The target is a putative transcriptional regulator from Actinomycetes.

Target sequence: MTQGPAPQRDEQQVSAWIERFASTLMASGFPRMPARVFVALESSDSGRMTAAELAERLQISPAAVSGAVRYLAGINMIRREREPGSRRDYYYLPDNVWQEVITRRDQLLARWQEDLREGMRAVGPDTPAGRRIADTLDFYVFMGEEVPNIVKRWQERRAARTRNAPHPDPTPPPHTTPTPPAKAG

Starting minibinder sequence: SEDEEFIEEQEKNLDKFLKENPQFEPHKDFMREILRFALKENIEKFKKFSFQKIIFIVKTLYDIYILMKNN

A model of the two together, with the target as the first chain:
Amino acid sequence: MTQGPAPQRDEQQVSAWIERFASTLMASGFPRMPARVFVALESSDSGRMTAAELAERLQISPAAVSGAVRYLAGINMIRREREPGSRRDYYYLPDNVWQEVITRRDQLLARWQEDLREGMRAVGPDTPAGRRIADTLDFYVFMGEEVPNIVKRWQERRAARTRNAPHPDPTPPPHTTPTPPAKAG
Amino acid sequence: SEDEEFIEEQEKNLDKFLKENPQFEPHKDFMREILRFALKENIEKFKKFSFQKIIFIVKTLYDIYILMKNN
């Protein structure tokens, strides 16, 4: 039973957002469990969580948490810290984490573009399948080249609005069902 | 204009999408704002995309914005 919008967290909406944004990260090449752990950390008020807290939050085994944090640490997307006097490790996102996310996404998009070009040649570019692949390729080229510029200009527009006409930003989203990205349009 | 007609058509498509996906309805005004902004940034390229591709971009921009706002 969820309460209406309040200063407190709506845990059902947070859980739904974790799953939805994890799906967005998966489109950028993240495995599912690392993506879920990453977004769970981002959603936490303290900015950090223990392995036990992650397992509880995501309803997964300690082994799954261990594998996910190992993956994230290996790509510099998570840090581990032990508090003085504590036997437990805390995990958190480093300050430069979004540079790492963008870099990994760009590598994935480049790989997808090459795979799509190969597929187009294999099925024949002038076939119905070839034309669909060409449309998909054009979309992923656009995602890699233009979407970062749109994000930058959107951020600049929002910052200008905040300075000139202070208007509250939207609250965190209510519950949403994760939707996988459309791959073929 | 032709560009504004295209934008309005995509806004009608967004409204239809929201009726079919009520989990997004509370974000309606913000998603419309993102949609209109994104379309204006490169309208000729967006005219070549299906609405499924357009809404994927809008959802991506929304997720990035929320994440960066929480930095």

Every structure and outcome here is a model's prediction, and none has been measured.

## Candidate 1: L61M+D63E

Versus the starting design, L61M+D63E is predicted to be the stronger binder. Both positions sit on the binder's fourth helix. Methionine keeps leucine's contacts with target I150 and V151, while position 63 trades target F21 for T176. Nearby, binder Y62 gains a hydrogen bond to the backbone of target T171. We can't credit either change alone, and both enter the working design.

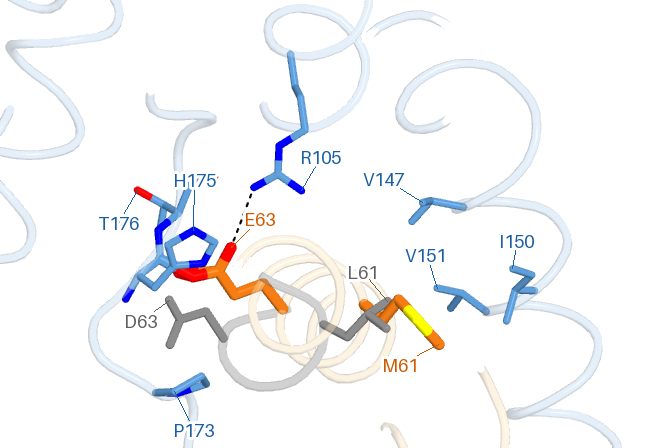
Here are L61M+D63E near target I150, V151 and T176, with old side chains in gray, new ones in orange and target residues in blue. Throughout, dashed lines are the polar contacts of just the one model drawn; only those that persist from model to model count as bonds in the text.

## Candidate 2: F24Q+F49V

With F24Q+F49V, the binder is expected to bind less tightly than the working design. These phenylalanines sit in binder loops, F24 against target P174 and F49 against target F139 and F142. Neither replacement holds a lasting contact, and the binder shifts. Losing aromatic packing is a plausible cause, so we keep both rings.

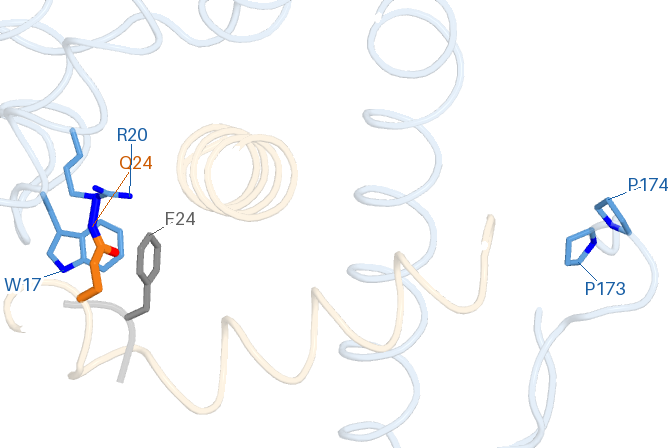
We see F24Q with target W17, R20, P173 and P174.

## Candidate 3: I57F

There is reason to expect that I57F makes binding weaker. On the fourth helix, isoleucine rests against target F139, F142 and M143. Phenylalanine reaches target V147 and I150 but lets go of F139. Perhaps the rigid ring fits this greasy patch less well, despite its reach. Isoleucine stays.

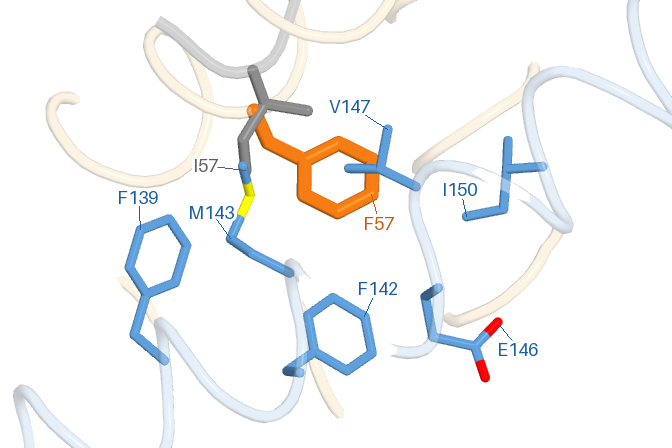
I57F appears among target F139, F142, M143, V147 and I150.

## Candidate 4: F37L+E41S

Owing to F37L+E41S, the complex is predicted to weaken. On the binder's second helix, F37 lies across target I150, R153, W154 and R157, while E41 forms a salt bridge with target R153. The variant can't be placed reliably on the target, so we have no new contacts to explain the result. We set the pair aside.

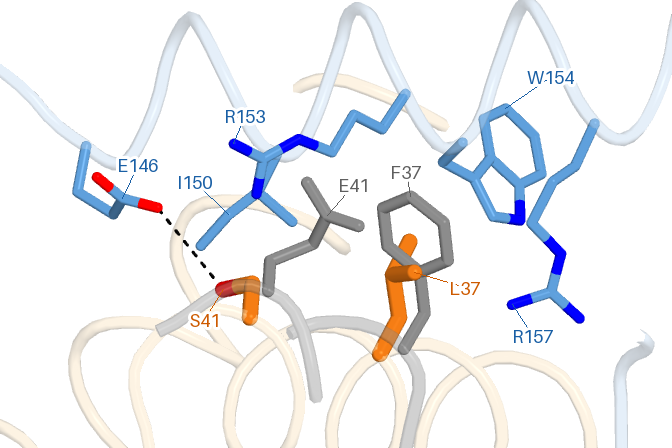
This view shows F37L+E41S with target I150, R153, W154 and R157.

## Candidate 5: M61L+Y62F+Y65F

Versus the working design, M61L+Y62F+Y65F is the stronger binder in the prediction. On the fourth helix, leucine returns beside target I150, and both tyrosines lose their hydroxyls. Position 62 gives up its hydrogen bond to target T171 and only grazes W17. Position 65 loses hydrogen bonds to target R158 and D169 and settles against V151 and W154, a nonpolar surface that should suit phenylalanine.

The binder also shifts, bringing its T60 against target R105 and its I66 against target F21. The gain may come from this overall reseating, and all three changes join the working design.

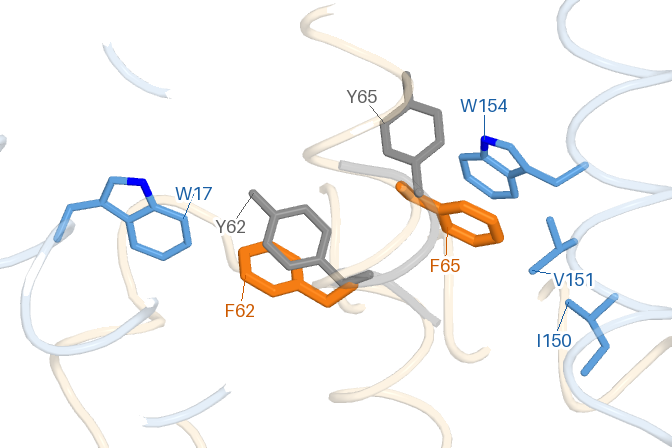
Y62F+Y65F appear with target W17, I150, V151 and W154, with the old binder overlaid on the new pose.

## Candidate 6: I34F

With I34F, we expect looser binding. Either side chain reaches target W154 from the second helix, but with phenylalanine the binder moves. Its F30 leaves W154, and its E33 loses a salt bridge to target R157. The extra bulk may unsettle these neighbours, so we keep isoleucine.

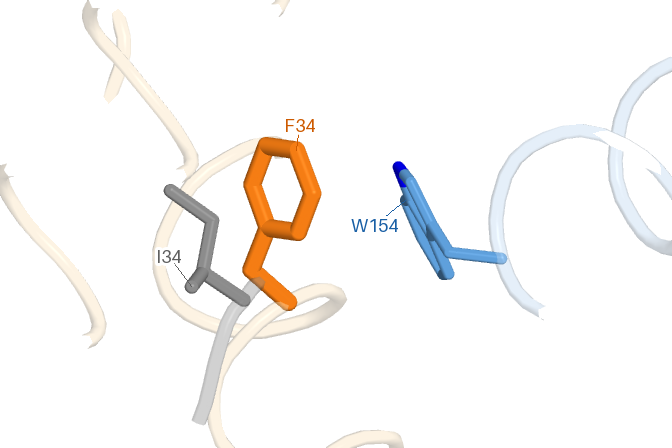
Here is I34F beside target W154.

## Candidate 7: F37Q+E63L+N70R

We have reason to expect that F37Q+E63L+N70R weakens binding. Glutamine replaces the ring's broad packing with a hydrogen bond to target R157. Binder E63, which now has a salt bridge to target R105 and a hydrogen bond to S28, becomes a leucine that can make neither. Near the binder's end, R70 gains a salt bridge to target E42, apparently too little compensation. We take none of these forward.

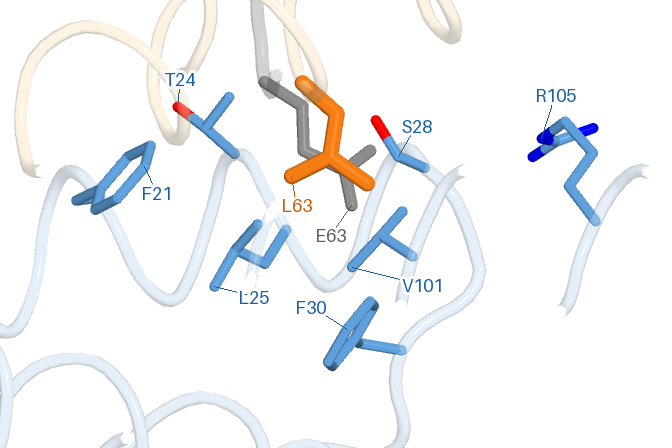
E63L is shown with target L25, S28, F30 and R105.

## Candidate 8: K45R+F65L+K69D

With K45R+F65L+K69D, the modelled complex holds about as well as before. On the third helix, arginine meets target F142 just as lysine does. Leucine preserves the packing on target V151 and W154. Aspartate adds a salt bridge to target R158 and a hydrogen bond to W154, but binder N70 loses target E42. Gains and losses may cancel, and the working design stands.

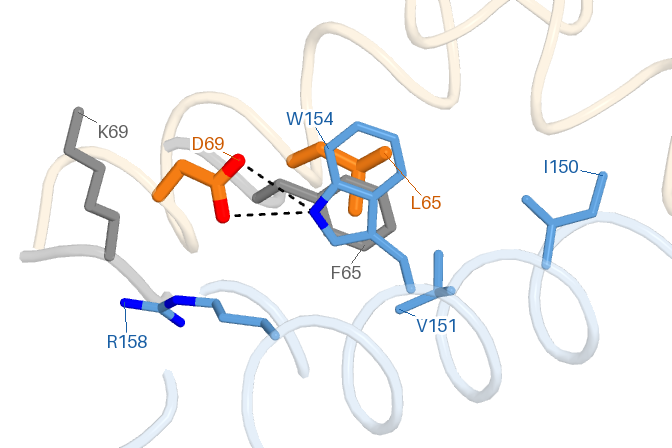
We see F65L+K69D with target I150, V151, W154 and R158.

## Candidate 9: F65Q

Compared with the working design, F65Q is predicted to be the weaker binder. Glutamine still touches target W154 but loses V151, and the backbone of binder M68 loses its hydrogen bond to target R158. A polar amide is probably a poor partner for valine's methyl groups. Phenylalanine stays.

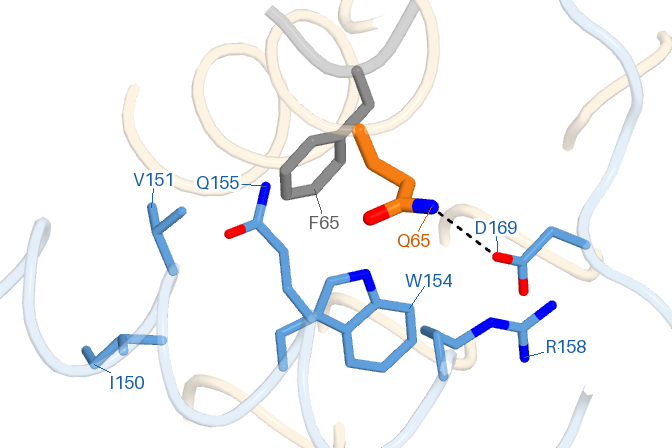
F65Q appears with target V151, W154, Q155 and R158.

## Candidate 10: K53I+F56E+L67T

With K53I+F56E+L67T, the binder is expected to bind far less tightly. All three lie along the fourth helix. Position 53 still meets target F139, but glutamate at 56 abandons F139 and M143. Threonine at 67 keeps none of leucine's contacts with target F38, E42, W98 and V101, and the binder shifts. Losing hydrophobic anchors at both ends of the helix likely explains the large drop, though we can't apportion it. We drop the set.

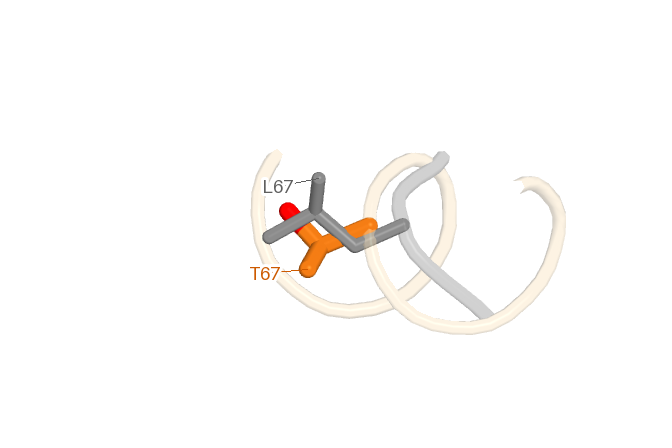
L67T is shown with the old binder overlaid on the new pose, and no target residue is near enough to draw.

## Candidate 11: F30Q+I66E

There is reason to expect weaker binding from F30Q+I66E. On the second helix, glutamine loses the ring's contact with target W154. On the fourth, an isoleucine resting on target F21 becomes a negative charge near target E42. Lost packing and charge repulsion could both contribute, and we keep neither change.

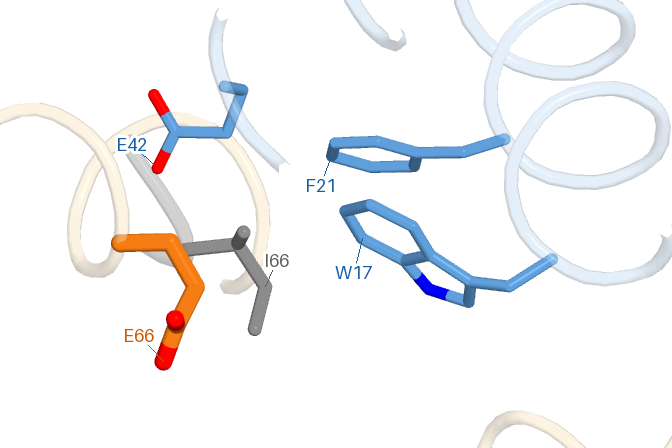
Here is I66E with target W17, F21 and E42.

## Candidate 12: A38L

Owing to A38L, the modelled complex weakens. Alanine on the second helix only brushes target I150, and leucine does no more. Farther away, binder M68 and N70 lose hydrogen bonds, while binder K45 gains a salt bridge to target D138. The local contacts don't explain this result. Alanine stays.

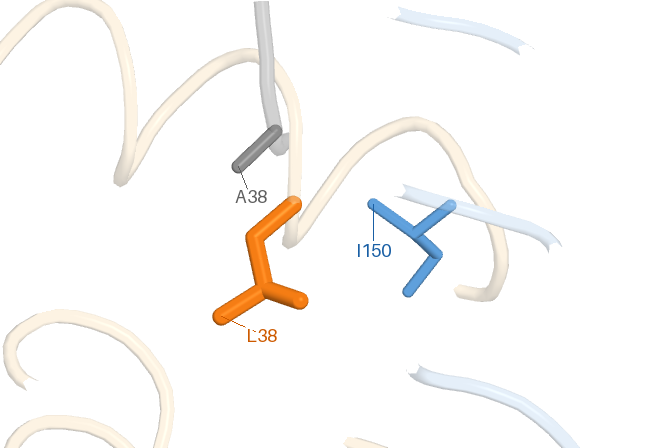
This view shows A38L beside target I150.

## Candidate 13: F37I+F65W

Versus the working design, F37I+F65W is predicted to be much the weaker binder. Both positions keep target W154, but isoleucine loses I150, R153 and R157, and tryptophan loses V151 as the binder shifts. Both replacements are hydrophobic, so shape is the likely problem: isoleucine branches close to the backbone, and tryptophan is bulkier. Neither goes forward.

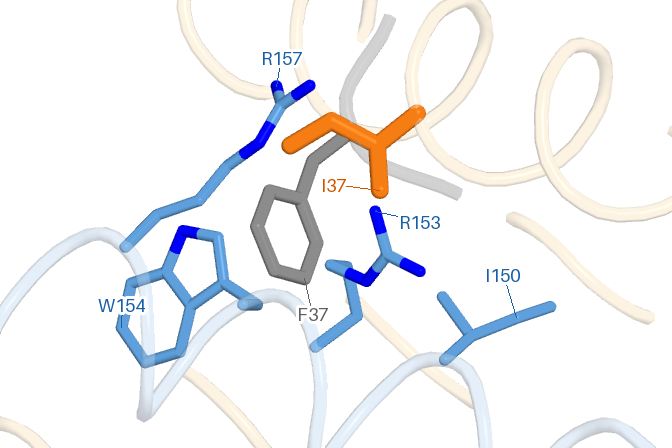
F37I appears with target I150, R153, W154 and R157.

## Candidate 14: E33D+F65N

With E33D+F65N, we expect the binder to hold less tightly. The shorter aspartate keeps the salt bridge to target R157 but no longer lies against W154. Asparagine leaves target V151 and W154, only skimming Q155, and the binder moves. Reduced packing around W154 is a plausible cause, and the working design is unchanged.

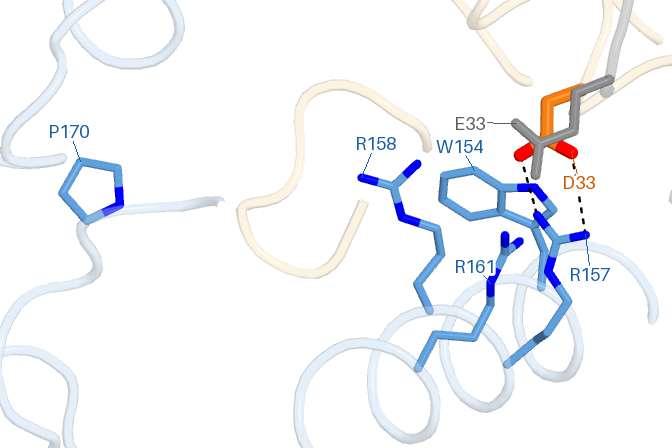
We see E33D with target W154, R157, R158 and R161.

## Candidate 15: F37L

There is reason to expect that F37L makes binding stronger. Leucine keeps the ring's partners, target I150, R153, W154 and R157. As the binder shifts, some contacts lapse, but its Q23 reaches target A27 and its L67 reaches target M77. The smaller side chain may let the whole binder seat better, and we keep it. The poorer result for F37L+E41S may therefore reflect E41S, although that pair sits in a different working design.

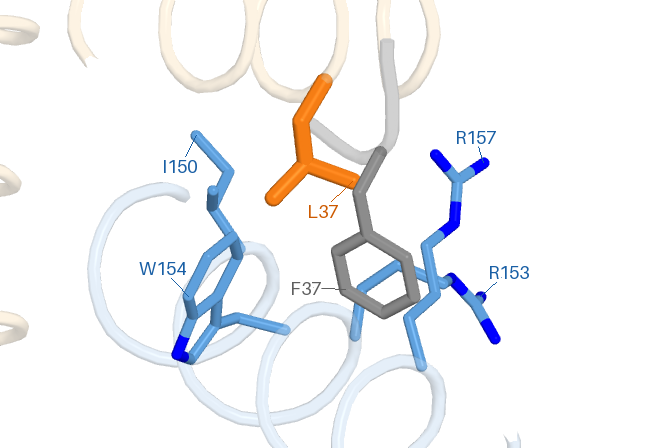
Here is F37L with target I150, R153, W154 and R157.

## The resulting design

The best design overall carries F37L+Y62F+D63E+Y65F. It is predicted to bind far better than the start, with a confidently modelled interface.

Final sequence: SEDEEFIEEQEKNLDKFLKENPQFEPHKDFMREILRLALKENIEKFKKFSFQKIIFIVKTLFEIFILMKNN

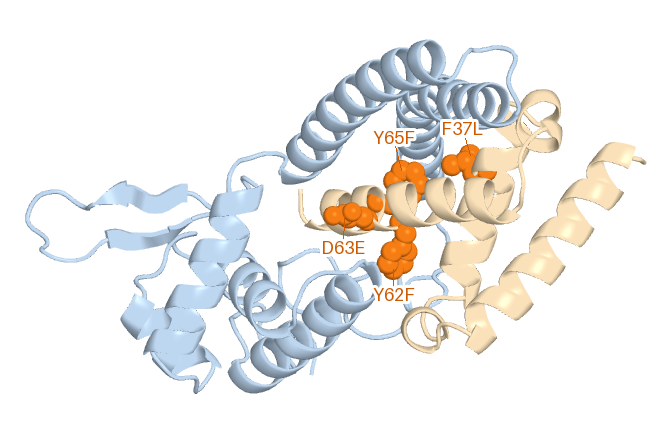
The whole complex shows the target in pale blue and the binder in pale orange, with side chains that differ from the start as orange spheres.

So what does this target want? The predictions favor broad hydrophobic packing with well-matched shapes. Binder F49, F56 and I57 cover the patch formed by target F139, F142 and M143. Binder F30, L37, L61 and F65 gather around target I150, V151 and W154, while binder I64, L67 and M68 meet target W98. Position 37 does best with leucine. Position 65 favors phenylalanine, with leucine tolerated alongside other changes.

Around that core, the favored designs place glutamates at binder positions 33, 41 and 63, opposite target R161, R153 and R105, though none is varied alone. The predictions argue against extra bulk at binder 34, 38 and 57, and against a polar amide at 65. Less directly, the combined changes warn against stripping hydrophobic anchors or putting a negative charge near target E42.